The starting design is a 68-residue minibinder directed at a bacterial FecR protein domain-containing protein. Nothing here has been tested in an assay: the structures and all effects on binding are a model's predictions.

Target sequence: MIRGSGEVLVNGKLVSAEQLSSGDSLLVSNASTLSTSSDGSAVFLVGQDAFWLRKNSKVVLNPAIEKNIISGLQLFSGAILSVFAKGNRLLRTPTALIGIKGTGAYLEFD

Starting binder sequence: MLSMKEAAKLLNKIPKRLREEAKKKGYKIKGIIIWIDDDGKVEPEVETEKGGEEVREIFLKILKEEQN

Modelled complex:
């Protein structure tokens, strides 16, 4: 299990060091914005989907109508690894629209 | 289902190597995508301002080499 470390913000609020050090994944709503600093990293879940947000990253989750499901995400900077329980998510960067073809995607944007 | 451990291997080698090779050719990469399907097949995609086809060819070479 990969833990969170460094500075991690969820919806503009700093995640406590206790929560990051618990050894469990963070629980995040399907409509969240997350960011990490140069020393930040987070592994988090939305329903059955898992994510690894690397350092220097900012991502916005796009909610589906169903609870705890995202319809997609937009990565504004940095990198995110996504593993989806069910396919058909829409991944975006500021300059490109990207559909998912399977259960996983790594996405990096400068 | 892709494990986080398998994904970490992709994160540690392929994007860094691709950026290094593209820089040698004078191409700047804006974005990197690695798709992984249910069968474990990997499909690359790359976003550049110019040289996209050449950078994509480099990406495919790197993927082939790292799978061996």

The binder lays its first strand alongside a strand of the target. Backbone hydrogen bonds join binder K30, I32, I34 and I36 to the target stretch from T103 to D110, while binder I33 and W35 rest against target I98, I100, A105 and L107. The binder's first helix covers a hydrophobic patch, with M4, A7, A8, L11 and P15 spread over a target surface that includes W52, L81, V83 and Y106. Farther along this helix, R19 forms salt bridges with target E108 and D110. The binder's second strand adds polar contacts through E43 and E47.

## Trial 1: R19->E

The mutation R19->E in the binder's first helix sharply decreases predicted affinity. The arginine pairs with target E108 and D110, whereas the glutamate variant cannot be placed on the target with confidence. Reversing the charge probably turns attraction to this acidic patch into repulsion. The starting design stays in place.

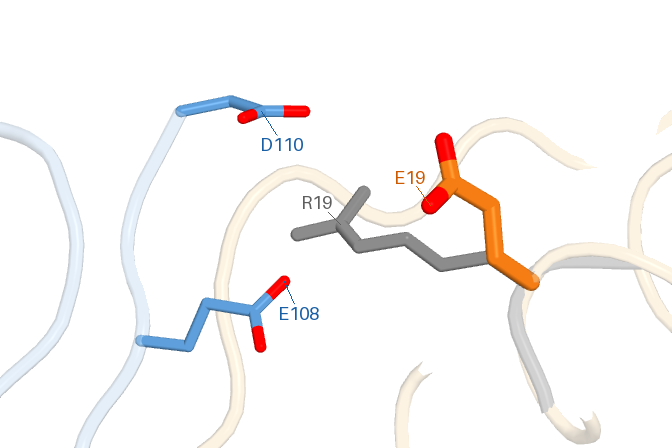
R19->E near target E108 and D110, with the variant laid onto the earlier pose, the old side chain in gray, the new one in orange and target residues in blue. The close-ups each come from a single predicted structure, whose polar contacts are dashed; the discussion ignores those that don't recur across predictions.

## Trial 2: M1->W, R19->E and I34->V

Combining M1->W, R19->E and I34->V also gives a large decrease in predicted affinity, and none is kept. In the starting binder, M1 grazes target V83, and I34 both hydrogen-bonds to the backbone of target Y106 and lies against that residue. The variant has no reliable binding mode. Since R19->E is so damaging alone, the trial says little about the other two mutations.

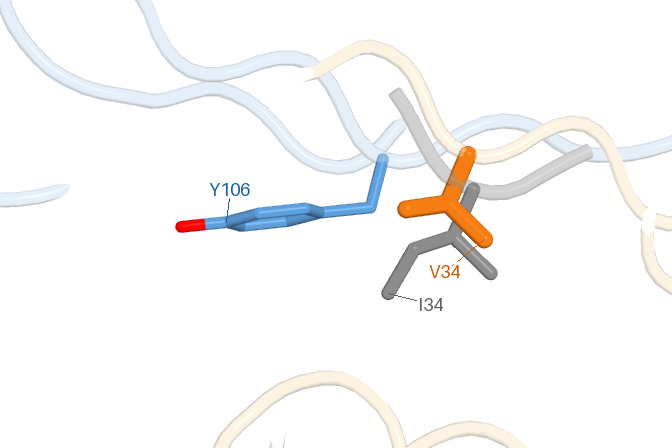
I34->V beside target Y106, with the variant superimposed on the earlier pose.

## Trial 3: I32->K

With I32->K in the binder's first strand, predicted affinity falls far below that of the starting design, so isoleucine stays. I32 pairs with target E108 through the backbone and also leans against it. A lysine might seem suited to an acidic neighbor, yet the variant's position on the target is uncertain. One possible reason is that the branched, hydrophobic isoleucine supports the strand shape needed for pairing.

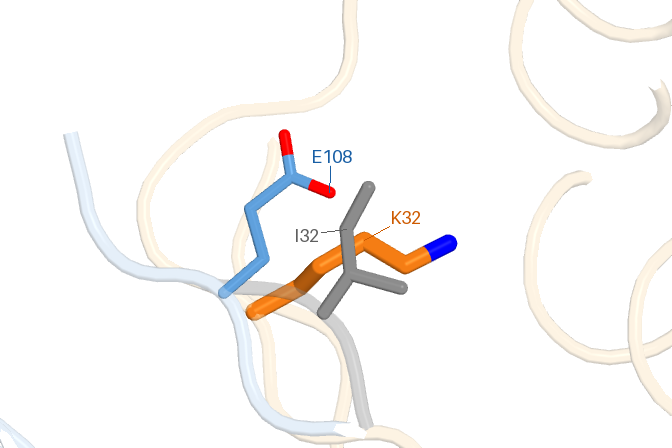
I32->K beside target E108.

## Trial 4: I36->L

I36->L, farther along the same strand, leaves predicted affinity essentially unchanged. Leucine preserves the backbone hydrogen bonds to target T103 and G104 and sits against G104 as isoleucine does. The site appears to accept either shape of aliphatic side chain, and the mutation is not carried forward.

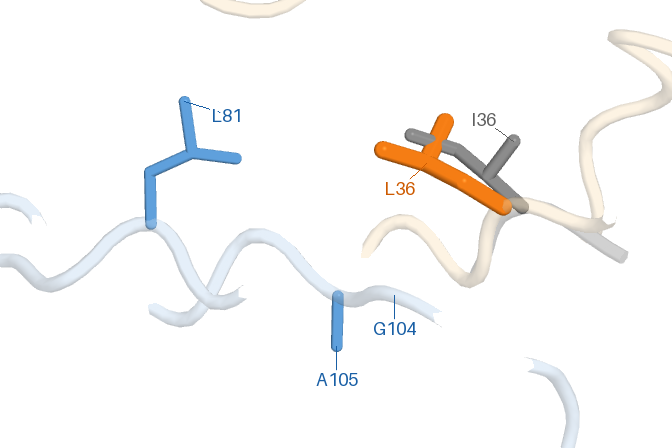
I36->L among target L81, G104 and A105.

## Trial 5: A7->G

The helix mutation A7->G makes no appreciable difference to predicted affinity. The alanine methyl group rests on target L81, which glycine scarcely reaches, so this small contact seems to contribute little. The starting design remains the best design so far.

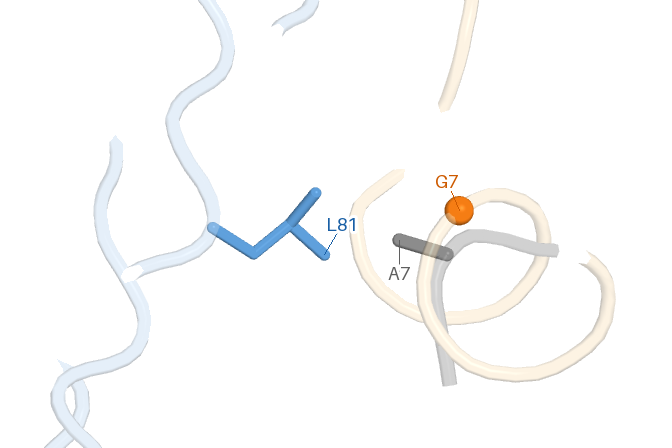
A7->G next to target L81.

## Trial 6: L11->E

After L11->E, predicted affinity holds about steady. Binder L11 lies against target L81 and Y106. Glutamate keeps the Y106 contact, gives up L81 and forms a salt bridge with target R54. The new charge pair may offset the lost hydrophobic contact, but with no net gain, leucine is retained.

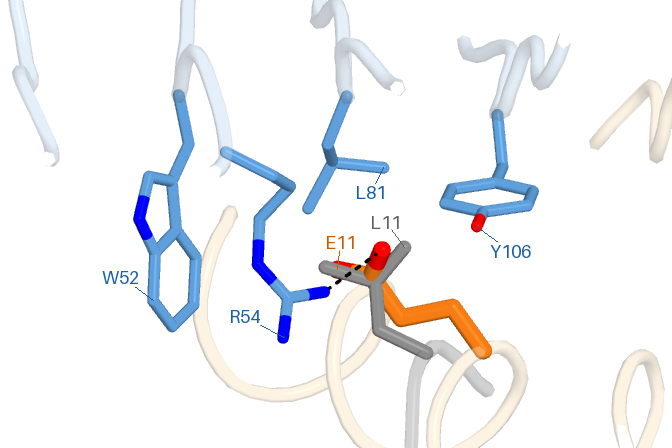
L11->E with target W52, R54, L81 and Y106.

## Trial 7: M4->K

M4->K, near the start of the first helix, greatly increases predicted affinity and gives the best design so far. Methionine nestles against target F51, W52, L81 and V83. Of these, lysine keeps only V83, and it adds a hydrogen bond to the backbone of target Q48, in a loop. Lysine plausibly suits the site because its hydrocarbon stem can cover valine while its amino group reaches a carbonyl oxygen.

Contacts change elsewhere too. Binder L11 gains target G104 and A105, binder I33 trades target I98 for T93, and binder A7 and A8 leave target L81 and W52, respectively. Some of the benefit may come from this resettling.

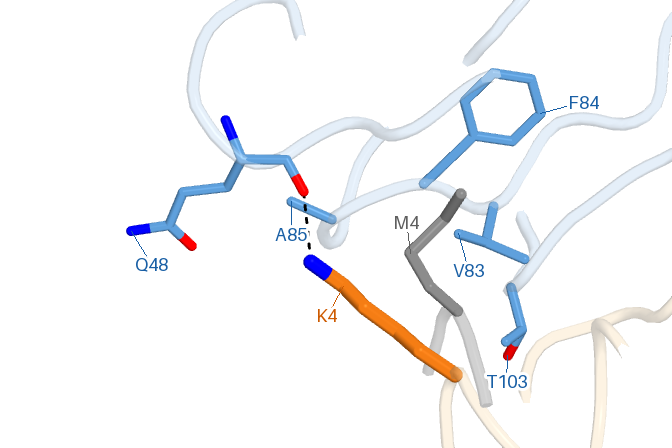
M4->K with target Q48, V83, F84, A85 and T103, the old binder being laid onto the new pose.

## Trial 8: E45->R

Adding E45->R to the design carrying K4 increases predicted affinity again. On the binder's second strand, glutamate touches target I98, while arginine spans both A96 and I98. No salt bridge appears, so the gain may reflect the longer side chain covering more of this nonpolar surface. The best design so far now carries K4 and R45.

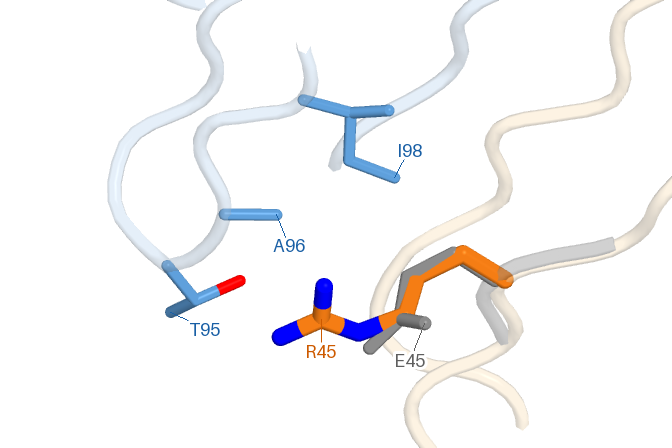
E45->R alongside target T95, A96 and I98.

## Trial 9: G31->A

G31->A yields about the same predicted affinity as the best design so far and is set aside. Glycine, in the binder's first strand, only brushes target E108 and F109, whereas alanine settles against F109. Meanwhile binder I33 loses target T93 and L107, and binder R45 loses target I98, which may cancel the benefit.

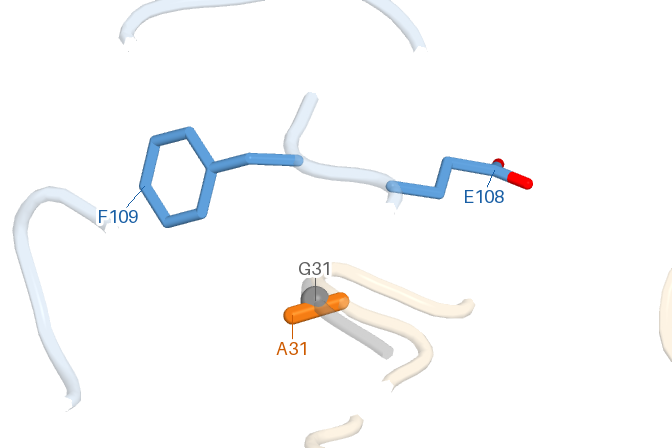
G31->A near target E108 and F109.

## Trial 10: K50->E

The loop mutation K50->E brings a steep decrease in predicted affinity and is discarded. Neither lysine nor glutamate at this binder position touches the target consistently, so the contacts do not explain the result.

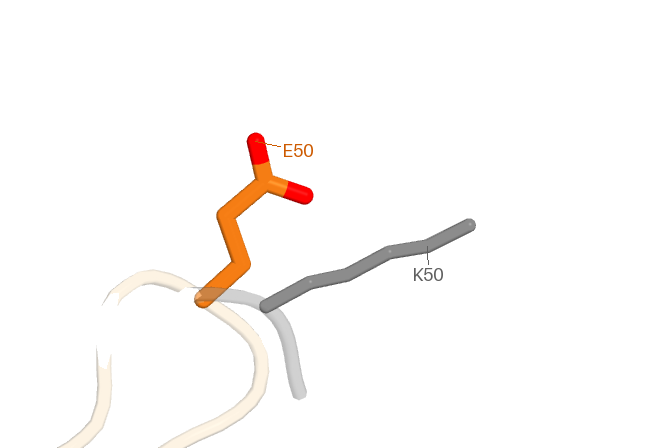
K50->E, with no target residue close enough to be drawn.

## Trial 11: R45->P

When R45->P is introduced, predicted affinity decreases greatly. Proline loses the arginine's contacts with target A96 and I98, and binder T48 replaces E47 against target T95. Proline also lacks a backbone amide hydrogen and fits poorly within strands, so it may distort the binder's second strand. R45 is kept.

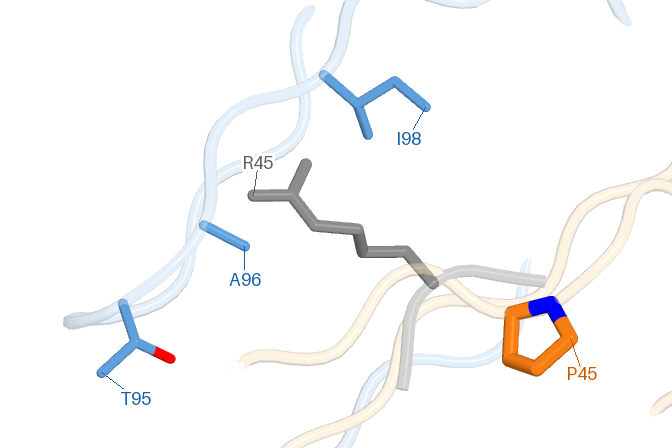
R45->P with target T95, A96 and I98.

## Trial 12: S3->L, K4->F and E47->L

Together, S3->L, K4->F and E47->L cause a large decrease in predicted affinity, and all are dropped. Phenylalanine cannot make the lysine's hydrogen bond to target Q48 and instead meets target V43, A50, F51, W52, L81 and V83. Binder L3 loses the serine's faint contact with target T103, and binder L47 only skims target T95, where glutamate sits more closely.

The binder also shifts. Among other changes, its A8 gains target I2 and W52, its L11 leaves target G104 and A105, and its N12 loses a hydrogen bond to target R54. No single mutation can be blamed, but broader hydrophobic contact at position 4 does not ensure higher predicted affinity.

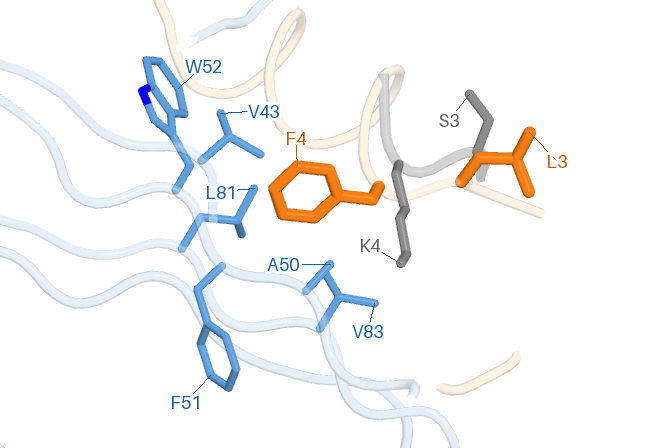
K4->F and S3->L with target V43, A50, F51, W52, L81 and V83, the old binder being laid onto the new pose.

## Trial 13: N12->P

N12->P strongly decreases predicted affinity and is not adopted. The asparagine's hydrogen bond to target R54 disappears, and proline makes no lasting contact in its place. Binder K4 also loses its bond to target Q48, and binder L11 loses target G104 and A105. These wider losses suggest that proline disturbs the helix carrying all three positions.

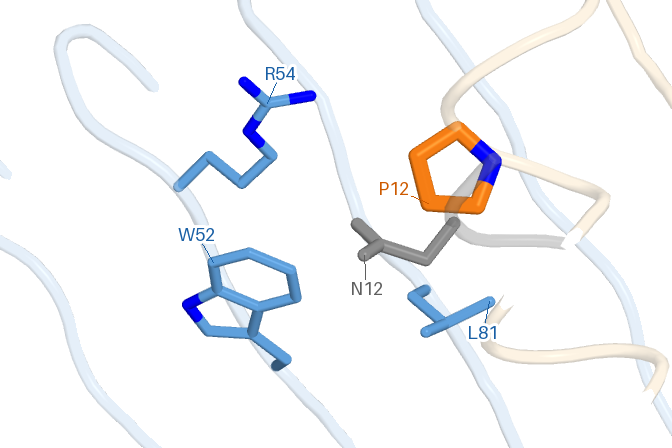
N12->P near target W52, R54 and L81.

## Trial 14: L11->R

With L11->R, predicted affinity decreases, and leucine stays. In the best design so far, L11 contacts target L81, G104, A105 and Y106. Arginine keeps L81 and Y106 but exchanges the others for W52. Although binder L10 and I34 gain contacts, binder K4 loses target Q48 and V83, and binder N12 loses target R54. Glutamate is tolerated here in the starting design, so charge as such is unlikely to be the problem. Arginine's length, or its positive charge near target R54, may unseat the helix.

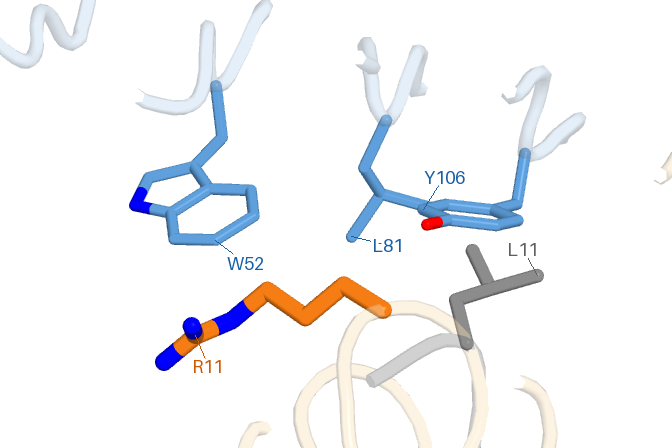
L11->R with target W52, L81 and Y106, the old binder being superimposed on the new pose.

## Trial 15: P15->F

The mutation P15->F produces a severe decrease in predicted affinity and is rejected. The binder's compact proline ring lies against target Y106, while the phenylalanine variant has no well-defined placement. The larger ring may not fit, or the helix may depend on the local shape that proline imposes.

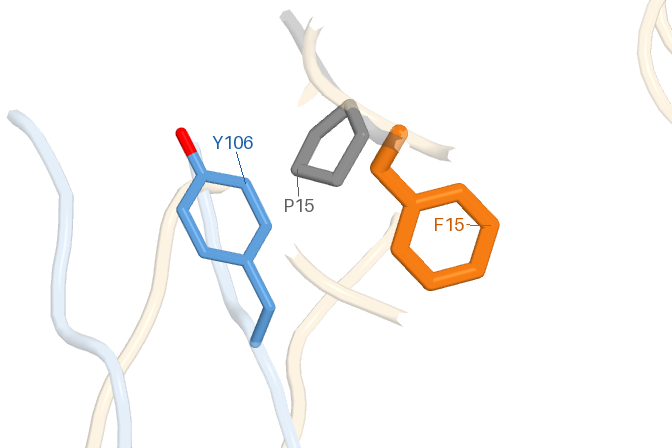
P15->F beside target Y106, with the variant laid onto the earlier pose.

## Trial 16: G31->A, P44->A and E49->D

G31->A, P44->A and E49->D jointly increase predicted affinity, and all are carried forward. Binder A31 again turns a glancing contact with target F109 into a closer one. Binder positions 44, in the second strand, and 49, in a loop, make no consistent target contact before or after. Binder R19 and E47 lie less snugly against target E108 and T95, respectively, though they still make polar bonds with them.

Because G31->A alone is neutral in the same background, the gain seems to need at least one of the other mutations. Removing a proline could regularize the second strand, but no variant isolates this, and the contacts do not settle it.

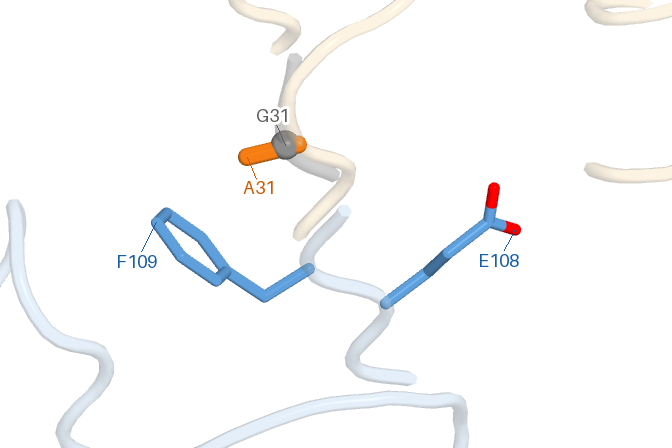
G31->A with target E108 and F109.

## What the target wants from a binder

The best design overall comes from trial 16 and carries M4->K, G31->A, P44->A, E45->R and E49->D. Its predicted affinity is far higher than that of the starting design, and its interface is modelled with confidence.

Final binder sequence: MLSKKEAAKLLNKIPKRLREEAKKKGYKIKAIIIWIDDDGKVEARVETDKGGEEVREIFLKILKEEQN

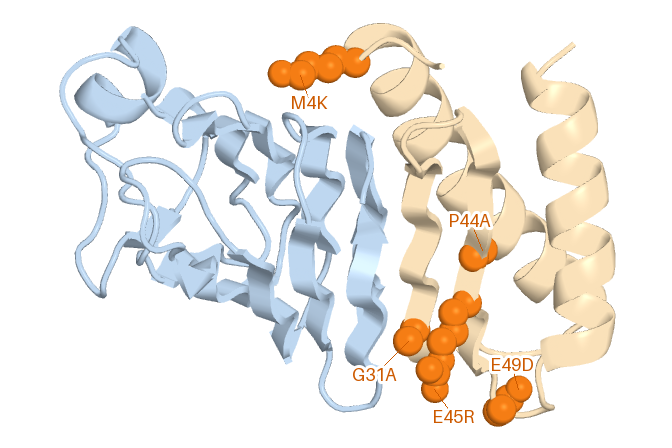
The whole final complex, with the target in pale blue, the binder in pale orange and the side chains that differ from the start as orange spheres.

The predictions favor a binder strand that pairs with the target backbone from T103 to D110, extended by a backbone bond from binder D38 to target K101. This strand carries hydrophobic side chains: isoleucine at position 32, I33 and W35 over target I98 and its neighbors, and either isoleucine or leucine at 36. On the binder's second strand, a long arginine at 45 is favored for covering target A96 and I98.

On the binder's helix, the predictions favor lysine at 4 to reach the target Q48 backbone, asparagine at 12 to bond with target R54, compact proline at 15 against target Y106, and positively charged arginine at 19 facing target E108. Leucine suits position 11, where glutamate is also tolerated in the starting design, and position 7 appears undemanding.

The predictions disfavor glutamate at binder positions 19 and 50, lysine at 32, arginine at 11, a bulky aromatic ring at 15, and proline at 12 or 45, where it probably disrupts the helix or strand that presents the contacts.